# A helical minibinder against a probable chorismate pyruvate-lyase

The binder covers a largely hydrophobic patch of β-strands, bordered by helices and loops, on a probable chorismate pyruvate-lyase from Gammaproteobacteria.

Target sequence: MPDRHSLSIQSASTHWRSYRRAPSIKLPRKWRHWLLDQGSLTQRLIEKSDKNFHVEVVYLGWDKPSASEAHALNIHPRQQVLIREVRLCGYGTPWVYARSIIPASTLNGPQRVLKGLGNRPLGALLFKDPTMKRGPIETAQLPLNQGPEQAWARRSVFYLRGKPLLVTEVFLESLLNVQ

Starting binder, 94 residues: DEEDEEEEPRLLVEFADALIAFVTDFGQDKKLIKKLMKAAKKMMKLLKKRIKKASKKGSKASKEEIAKFAGMFAFFREIYEMAQAYLEKVEAQQ

Folding the sequences together gives this model.
Amino acid sequence: MPDRHSLSIQSASTHWRSYRRAPSIKLPRKWRHWLLDQGSLTQRLIEKSDKNFHVEVVYLGWDKPSASEAHALNIHPRQQVLIREVRLCGYGTPWVYARSIIPASTLNGPQRVLKGLGNRPLGALLFKDPTMKRGPIETAQLPLNQGPEQAWARRSVFYLRGKPLLVTEVFLESLLNVQ
Amino acid sequence: DEEDEEEEPRLLVEFADALIAFVTDFGQDKKLIKKLMKAAKKMMKLLKKRIKKASKKGSKASKEEIAKFAGMFAFFREIYEMAQAYLEKVEAQQ
Repeated sequence: MPDRHSLSIQSASTHWRSYRRAPSIKLPRKWRHWLLDQGSLTQRLIEKSDKNFHVEVVYLGWDKPSASEAHALNIHPRQQVLIREVRLCGYGTPWVYARSIIPASTLNGPQRVLKGLGNRPLGALLFKDPTMKRGPIETAQLPLNQGPEQAWARRSVFYLRGKPLLVTEVFLESLLNVQ
Repeated sequence: DEEDEEEEPRLLVEFADALIAFVTDFGQDKKLIKKLMKAAKKMMKLLKKRIKKASKKGSKASKEEIAKFAGMFAFFREIYEMAQAYLEKVEAQQ
């Protein structure tokens, strides 16, 4: 069963690569659509499970990011982040392990922005965009702690009014065993 | 105030859960959108309470705390408004 310790999401040795920036890297055909889909993974899993879908929360709490995560978010590695780790389960079986992190600075609001806004142009437009934006998808293979098995993962930074959060999703073989 | 300190971590965790679910769904599910709006509102209510309490003290530290709480309040209000815009889009598509 995948848990916080069986997956090396935080490993410094993991090489996260953008598919578009490294076209020579071949993604396995069986995982390609999962790794590169631009839509809601949750909705795809609900559909694939014929609505027999649930989320199991593994961890919610404050901790520090890995160096790789801090780099992706463009934050100081000592900054605290709020961590959510879940199993996305179809028919009672974990299909995806997800780790998402929200930097403390994302949650603090415009306190520092107000102090520096004296000369900023169009600040209202920067703060009033109601949409979220998704950065490039990166992919990697992660070793599983309980054996030589590896799992494909993706991650991307989402921006909420310019403030980042990072979502990492690890695809488990059980997802492919269902049809 | 001990109770308030224990409530904030719980509400932040609830908010993070709702926010991440909303983001990873791309704001398409009405239930997730409404859950995020509710969690953001709970944080706003907590911060309003803290601003009111800090304003009664009147210290320089209270002014700095008030600015911090106001910044956080603005963030959760912006998330609430964003989620509301997504709710409007989803309802217009039905």

Binder helix 1 lies across the strands, from target L60 and L82 to F158, L160 and V167. The following loop meets target G39 and S40, while helix 3 reaches target L107, R161 and M132.

All structures and binding changes described here are computed predictions rather than measurements. Each candidate is made from, and compared with, the best design so far, called the reference. Mutations always refer to the binder.

## P9E/L12I/A21Q

P9E/L12I/A21Q is a predicted gain for binding. In helix 1, E9 hydrogen-bonds to target W62, where proline has no steady contact. I12 turns glancing contacts with target W62 and L107 into packing, and Q21 does likewise with target R84. Fuller coverage plausibly helps, although no mutation can be credited alone. All three carry forward into the new reference.

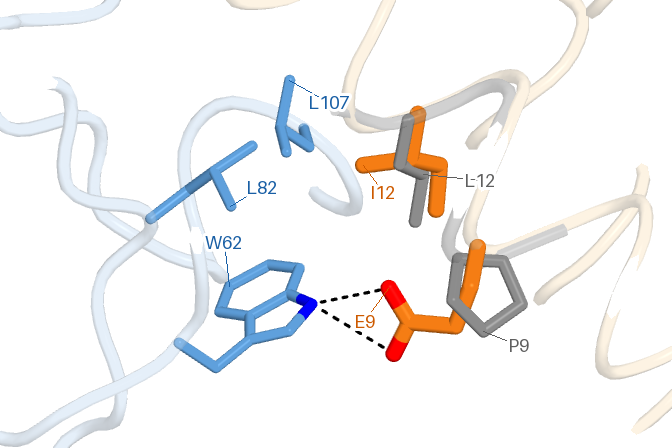
L12I and P9E beside target W62, L82 and L107, with old side chains gray, new ones orange and target residues blue. Dashes in these pictures mark polar contacts in a single prediction; the description keeps to bonds found in a majority of the models.

## A16L

With A16L, the binder is expected to bind far less tightly. This helix 1 alanine rests against target L82. Leucine also reaches target R84, but binder I20 loses that residue, and binder E9 and F15 lose their respective contacts with target W62 and L107. The extra bulk probably disturbs the seating of the helix.

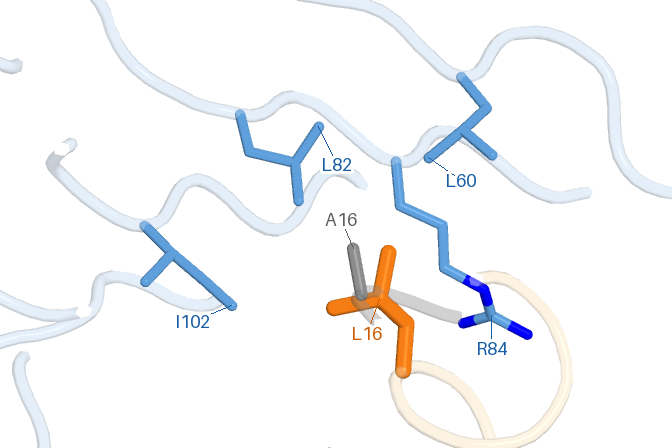
A16L with target L60, L82, R84 and I102.

## T24N/Y86S

T24N/Y86S is expected to weaken the complex greatly. In helix 1, position 24 trades packing against target V167 for a backbone hydrogen bond to target S40. In helix 3, serine loses the tyrosine's contact with target M132. Both mutations remove nonpolar contact, and either could account for the loss.

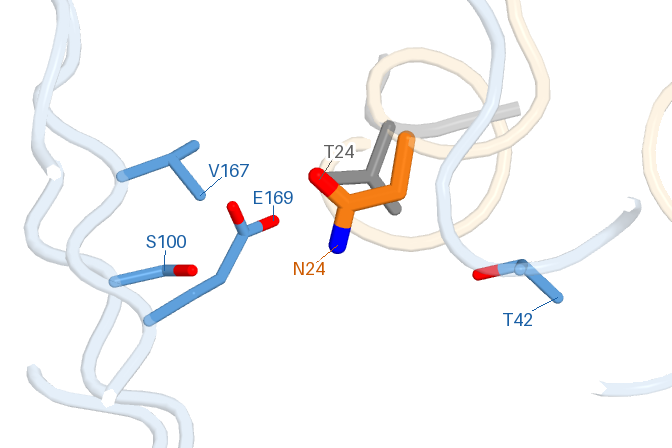
T24N with target T42, S100, V167 and E169.

## L19G/F26R/D29E

For L19G/F26R/D29E, the predicted binding verdict is strongly unfavorable. In the reference, L19 of helix 1 meets target L160 and L165, loop residue F26 lies against target G39, S40, R134 and F158, and D29 has no steady partner. The candidate cannot be placed reliably, so the cost of removing these hydrophobic side chains is only inferred.

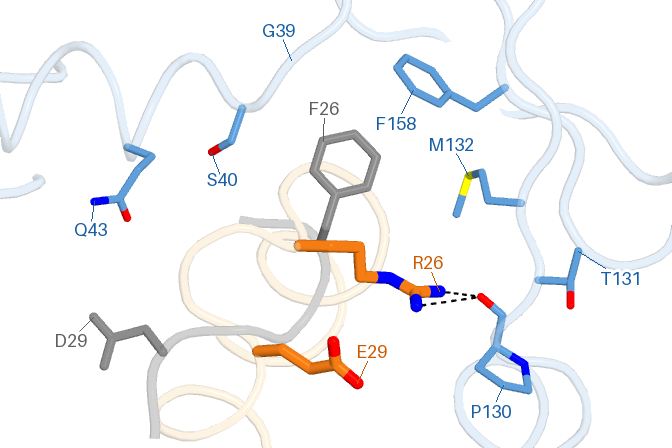
F26R and D29E with target G39, S40, M132 and F158.

## F15Y/I79F

Predicted binding after F15Y/I79F is much weaker. Position 15 in helix 1 keeps its contact with target L107, but position 79 in helix 3 leaves target L160 for G123 and F127. The binder shifts, and its M82 also loses target L160. The ring may be too bulky for the space isoleucine occupies, though F15Y could contribute.

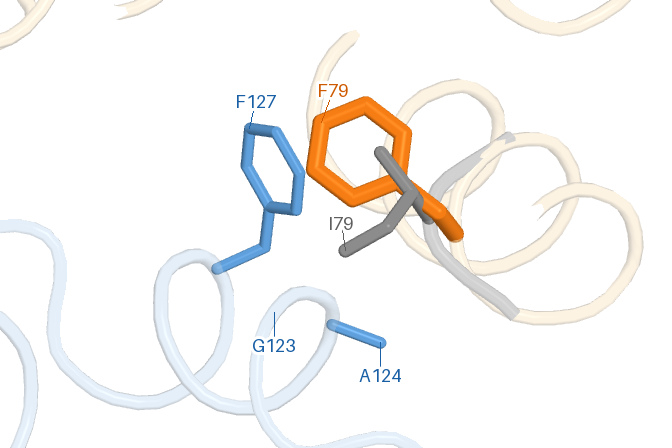
I79F with target G123, A124 and F127, the old binder overlaid on the new pose.

## D17S/V23I/Y86I

The D17S/V23I/Y86I candidate is modelled to bind far more weakly than the reference. In helix 1, S17 replaces a salt bridge to target R84 with a hydrogen bond and loses target L60, while I23 keeps the valine's partners. I86 loses target M132, and the binder shifts. Losing the charge pair and the aromatic contact are both plausible causes.

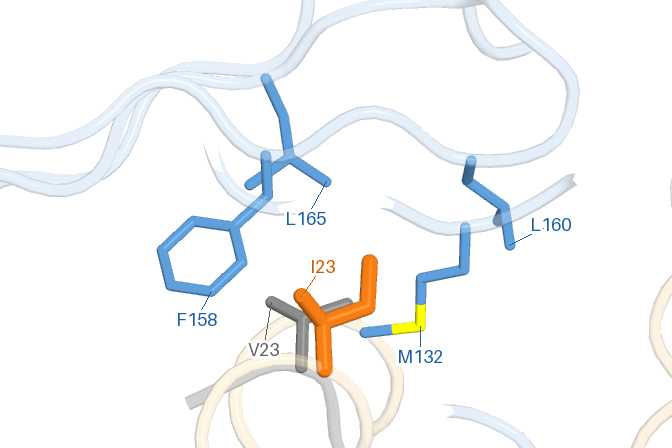
V23I with target M132, F158, L160 and L165.

## E78S/E88A

E78S/E88A is predicted to be roughly binding-neutral. In helix 3, serine gives up the salt bridge to target R161 and only grazes that residue, while position 88 has no steady contact in either form. This salt bridge therefore appears to contribute little. The reference is retained.

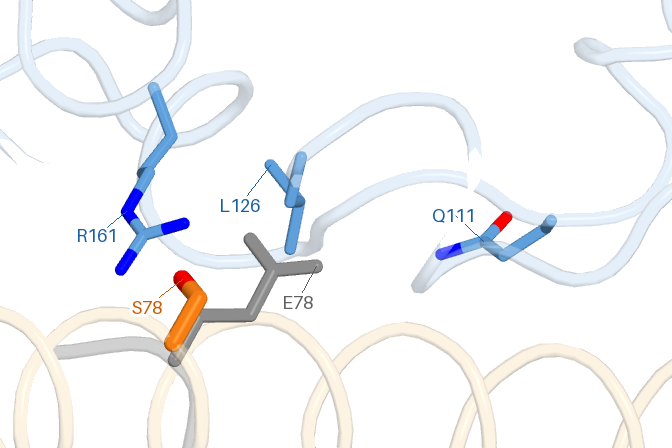
E78S with target Q111, L126 and R161.

## F26W/D29L/F75E

With F26W/D29L/F75E, the binder is expected to bind much less tightly. Tryptophan enlarges the loop side chain facing target G39 and F158, and glutamate puts a charge where F75 of helix 3 meets target T106 and L107. Either could be disruptive, but no dependable bound arrangement emerges to separate their effects from that of D29L.

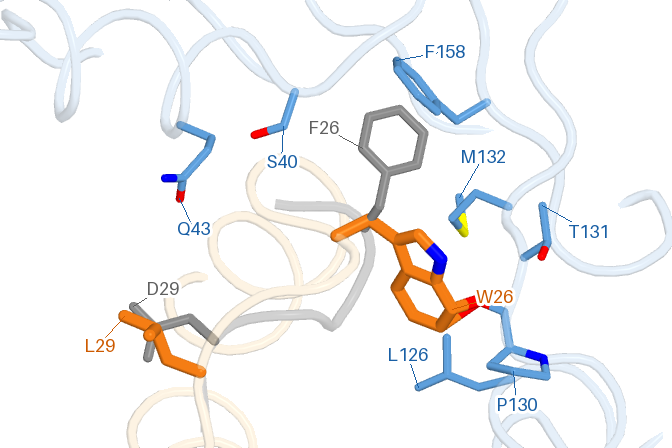
F26W and D29L with target S40, Q43, M132 and F158.

## A16I/F26S

A16I/F26S is expected to weaken the complex. I16 keeps target L82 and adds I102, whereas S26 only brushes the loops around the site phenylalanine fills. As with A16L, binder E9 and F15 lose contacts, which suggests crowding at position 16 in addition to the lost loop packing.

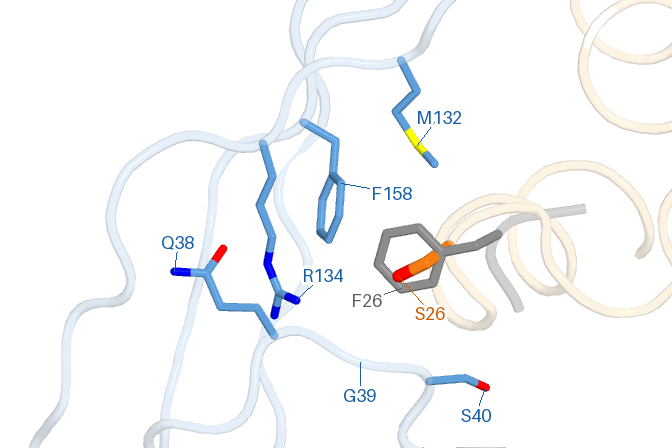
F26S with target G39, S40, R134 and F158.

## I20D/M82Q

For I20D/M82Q, the computed verdict on binding is strongly unfavorable. In the reference, I20 of helix 1 sits on target R84, S100 and I102, and M82 of helix 3 touches target T131 and L160. The candidate's placement is uncertain. Burying charged or polar groups here is probably costly, even with target R84 nearby.

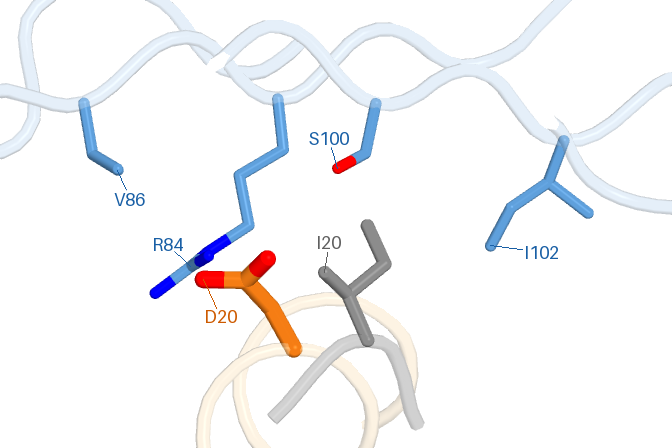
I20D overlaid on the earlier pose, with target R84, V86, S100 and I102.

## L19G

Modelled binding after L19G alone is much weaker. Glycine loses the leucine's packing against target L160 and L165, and new contacts from binder D17, F22 and T24 do not compensate. L19 thus appears to be a hydrophobic anchor, although glycine may also destabilize the helix.

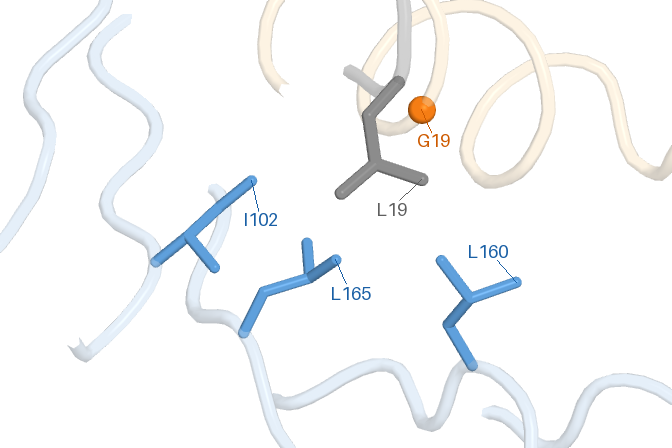
L19G with target I102, L160 and L165.

## D17E/F22R/K68R

The D17E/F22R/K68R candidate falls far below the reference in predicted binding. It lengthens the acid paired with target R84, replaces the helix 1 ring against target M132 with a charged group, and alters a lysine that skims target N108. Without a reliable model of the complex, the cause remains unresolved.

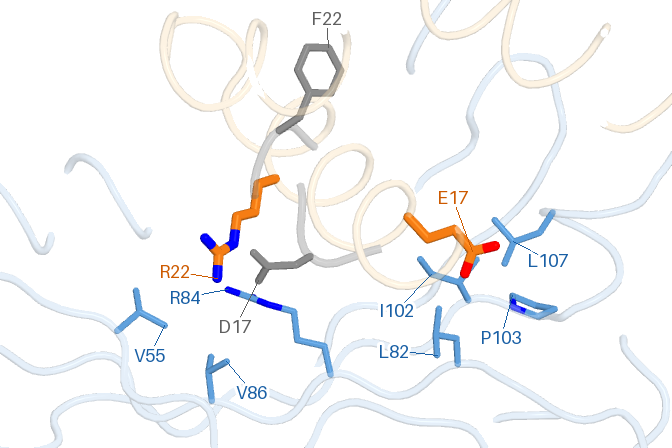
D17E and F22R overlaid on the earlier pose, with target L82, R84, I102 and L107.

## T24M

T24M is a predicted gain for binding. Threonine and methionine both contact target V167, but the longer, flexible side chain may fill this part of the strand surface better. Elsewhere, binder Y86 gains packing against target T131 and a hydrogen bond to the backbone of target M132. T24M joins the reference.

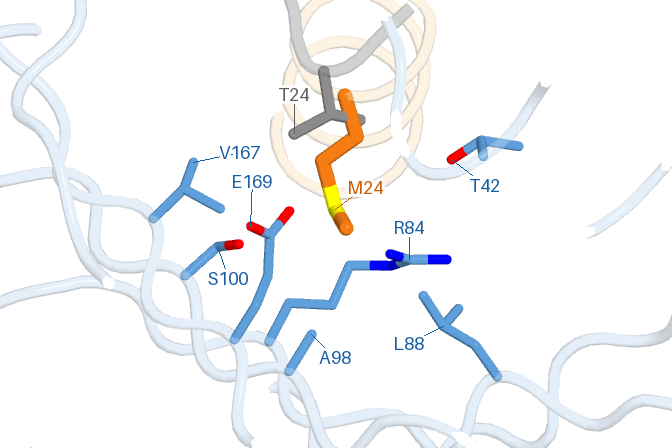
T24M with target T42, L88, A98, V167 and E169.

## A16V/E78Y/M82V

With A16V/E78Y/M82V, the binder is expected to bind far less tightly. V16 adds contacts with target I102 and L107, and Y78 hydrogen-bonds to the backbone of target D129. However, the shorter V82 loses target L160, and binder D17, L19 and Q21 each lose packing. Crowding under helix 1 and a gap under helix 3 may outweigh the additions.

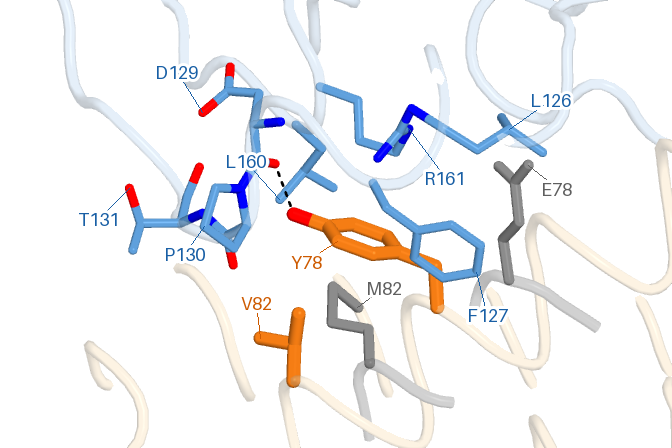
E78Y and M82V with target D129, P130, L160 and R161.

## M24Q/F26M

M24Q/F26M is expected to leave the strength of the complex about unchanged. Q24 keeps target V167, unlike the earlier asparagine, and hydrogen-bonds to target E169 and, backbone to backbone, target L41. M26 retains target G39, S40 and F158 but loses R134. The mutations may each be tolerated or may offset one another, and the reference stays as it is.

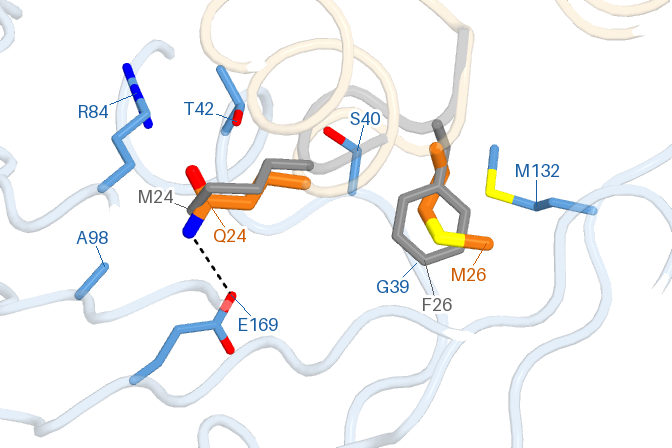
M24Q and F26M with target G39, S40, T42 and E169.

## F26M/F76Y

For F26M/F76Y, the predicted binding verdict is favorable. M26 again keeps the ring's partners except target R134, and neighboring binder D25 gains hydrogen bonding to target S40. In helix 3, F76 only grazes target L107, whereas tyrosine, with its added hydroxyl, hydrogen-bonds to that residue's backbone. This bond is a plausible source of the gain, but neither mutation is tested alone. Both carry forward.

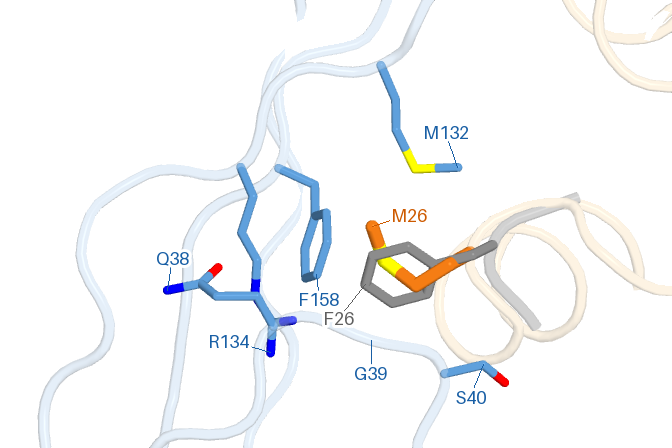
F26M with target G39, S40, R134 and F158.

## M82F

Predicted binding after M82F is weaker. Phenylalanine keeps target L160 and adds T131 and M132, but its helix 3 neighbors I79, A85 and Y86 lose their respective contacts with target L160, P130 and T131. The rigid ring seems to displace them, and methionine is retained.

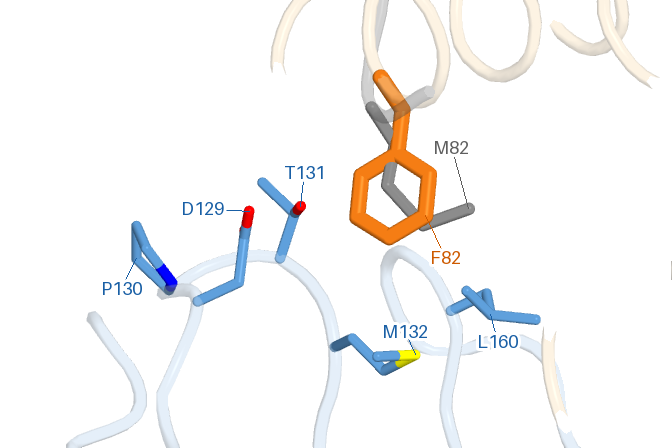
M82F with target P130, T131, M132 and L160.

## P9E/L12I/A21Q/T24M/F26M/F76Y

The best design overall carries P9E/L12I/A21Q/T24M/F26M/F76Y. It is predicted to bind far better than the starting binder, and its interface is modelled with confidence.

Final sequence: DEEDEEEEERLIVEFADALIQFVMDMGQDKKLIKKLMKAAKKMMKLLKKRIKKASKKGSKASKEEIAKFAGMFAFYREIYEMAQAYLEKVEAQQ

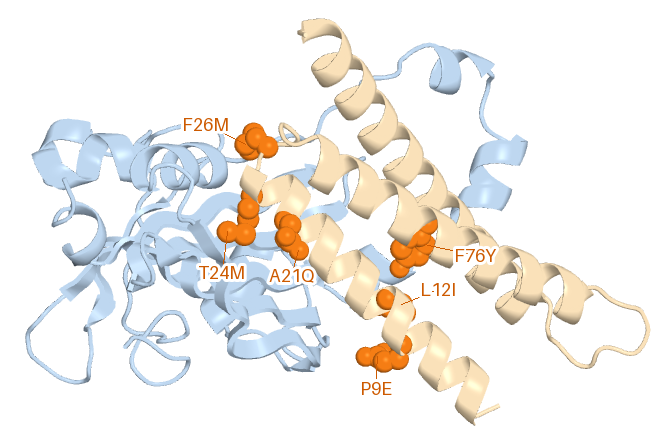
The final complex, with the target pale blue, the binder pale orange and side chains that differ from the start shown as orange spheres.

The predictions favor a helix 1 seated closely on the target's strands, with a small alanine at position 16 and hydrophobic side chains at 19, 20, 22 and 23. Methionine is preferred to threonine at 24, against target V167. Single mutations support the choices at 16, 19 and 24, while the others rest on contacts and combined changes. Around this core, the favored design pairs binder D17 and Q21 with target R84, and binder E9 with target W62.

At loop position 26, the predictions favor methionine or phenylalanine against target G39, S40 and F158. In helix 3, they favor keeping F75, nonaromatic hydrophobic residues at 79 and 82 against target L160, and tyrosines at 76 and 86 that reach the target's backbone. The salt bridge from binder E78 appears dispensable. They disfavor enlarging A16, removing the L19 side chain, placing phenylalanine at 82 and, on the evidence of combined mutations, introducing charges at positions 20, 22, 26 or 75.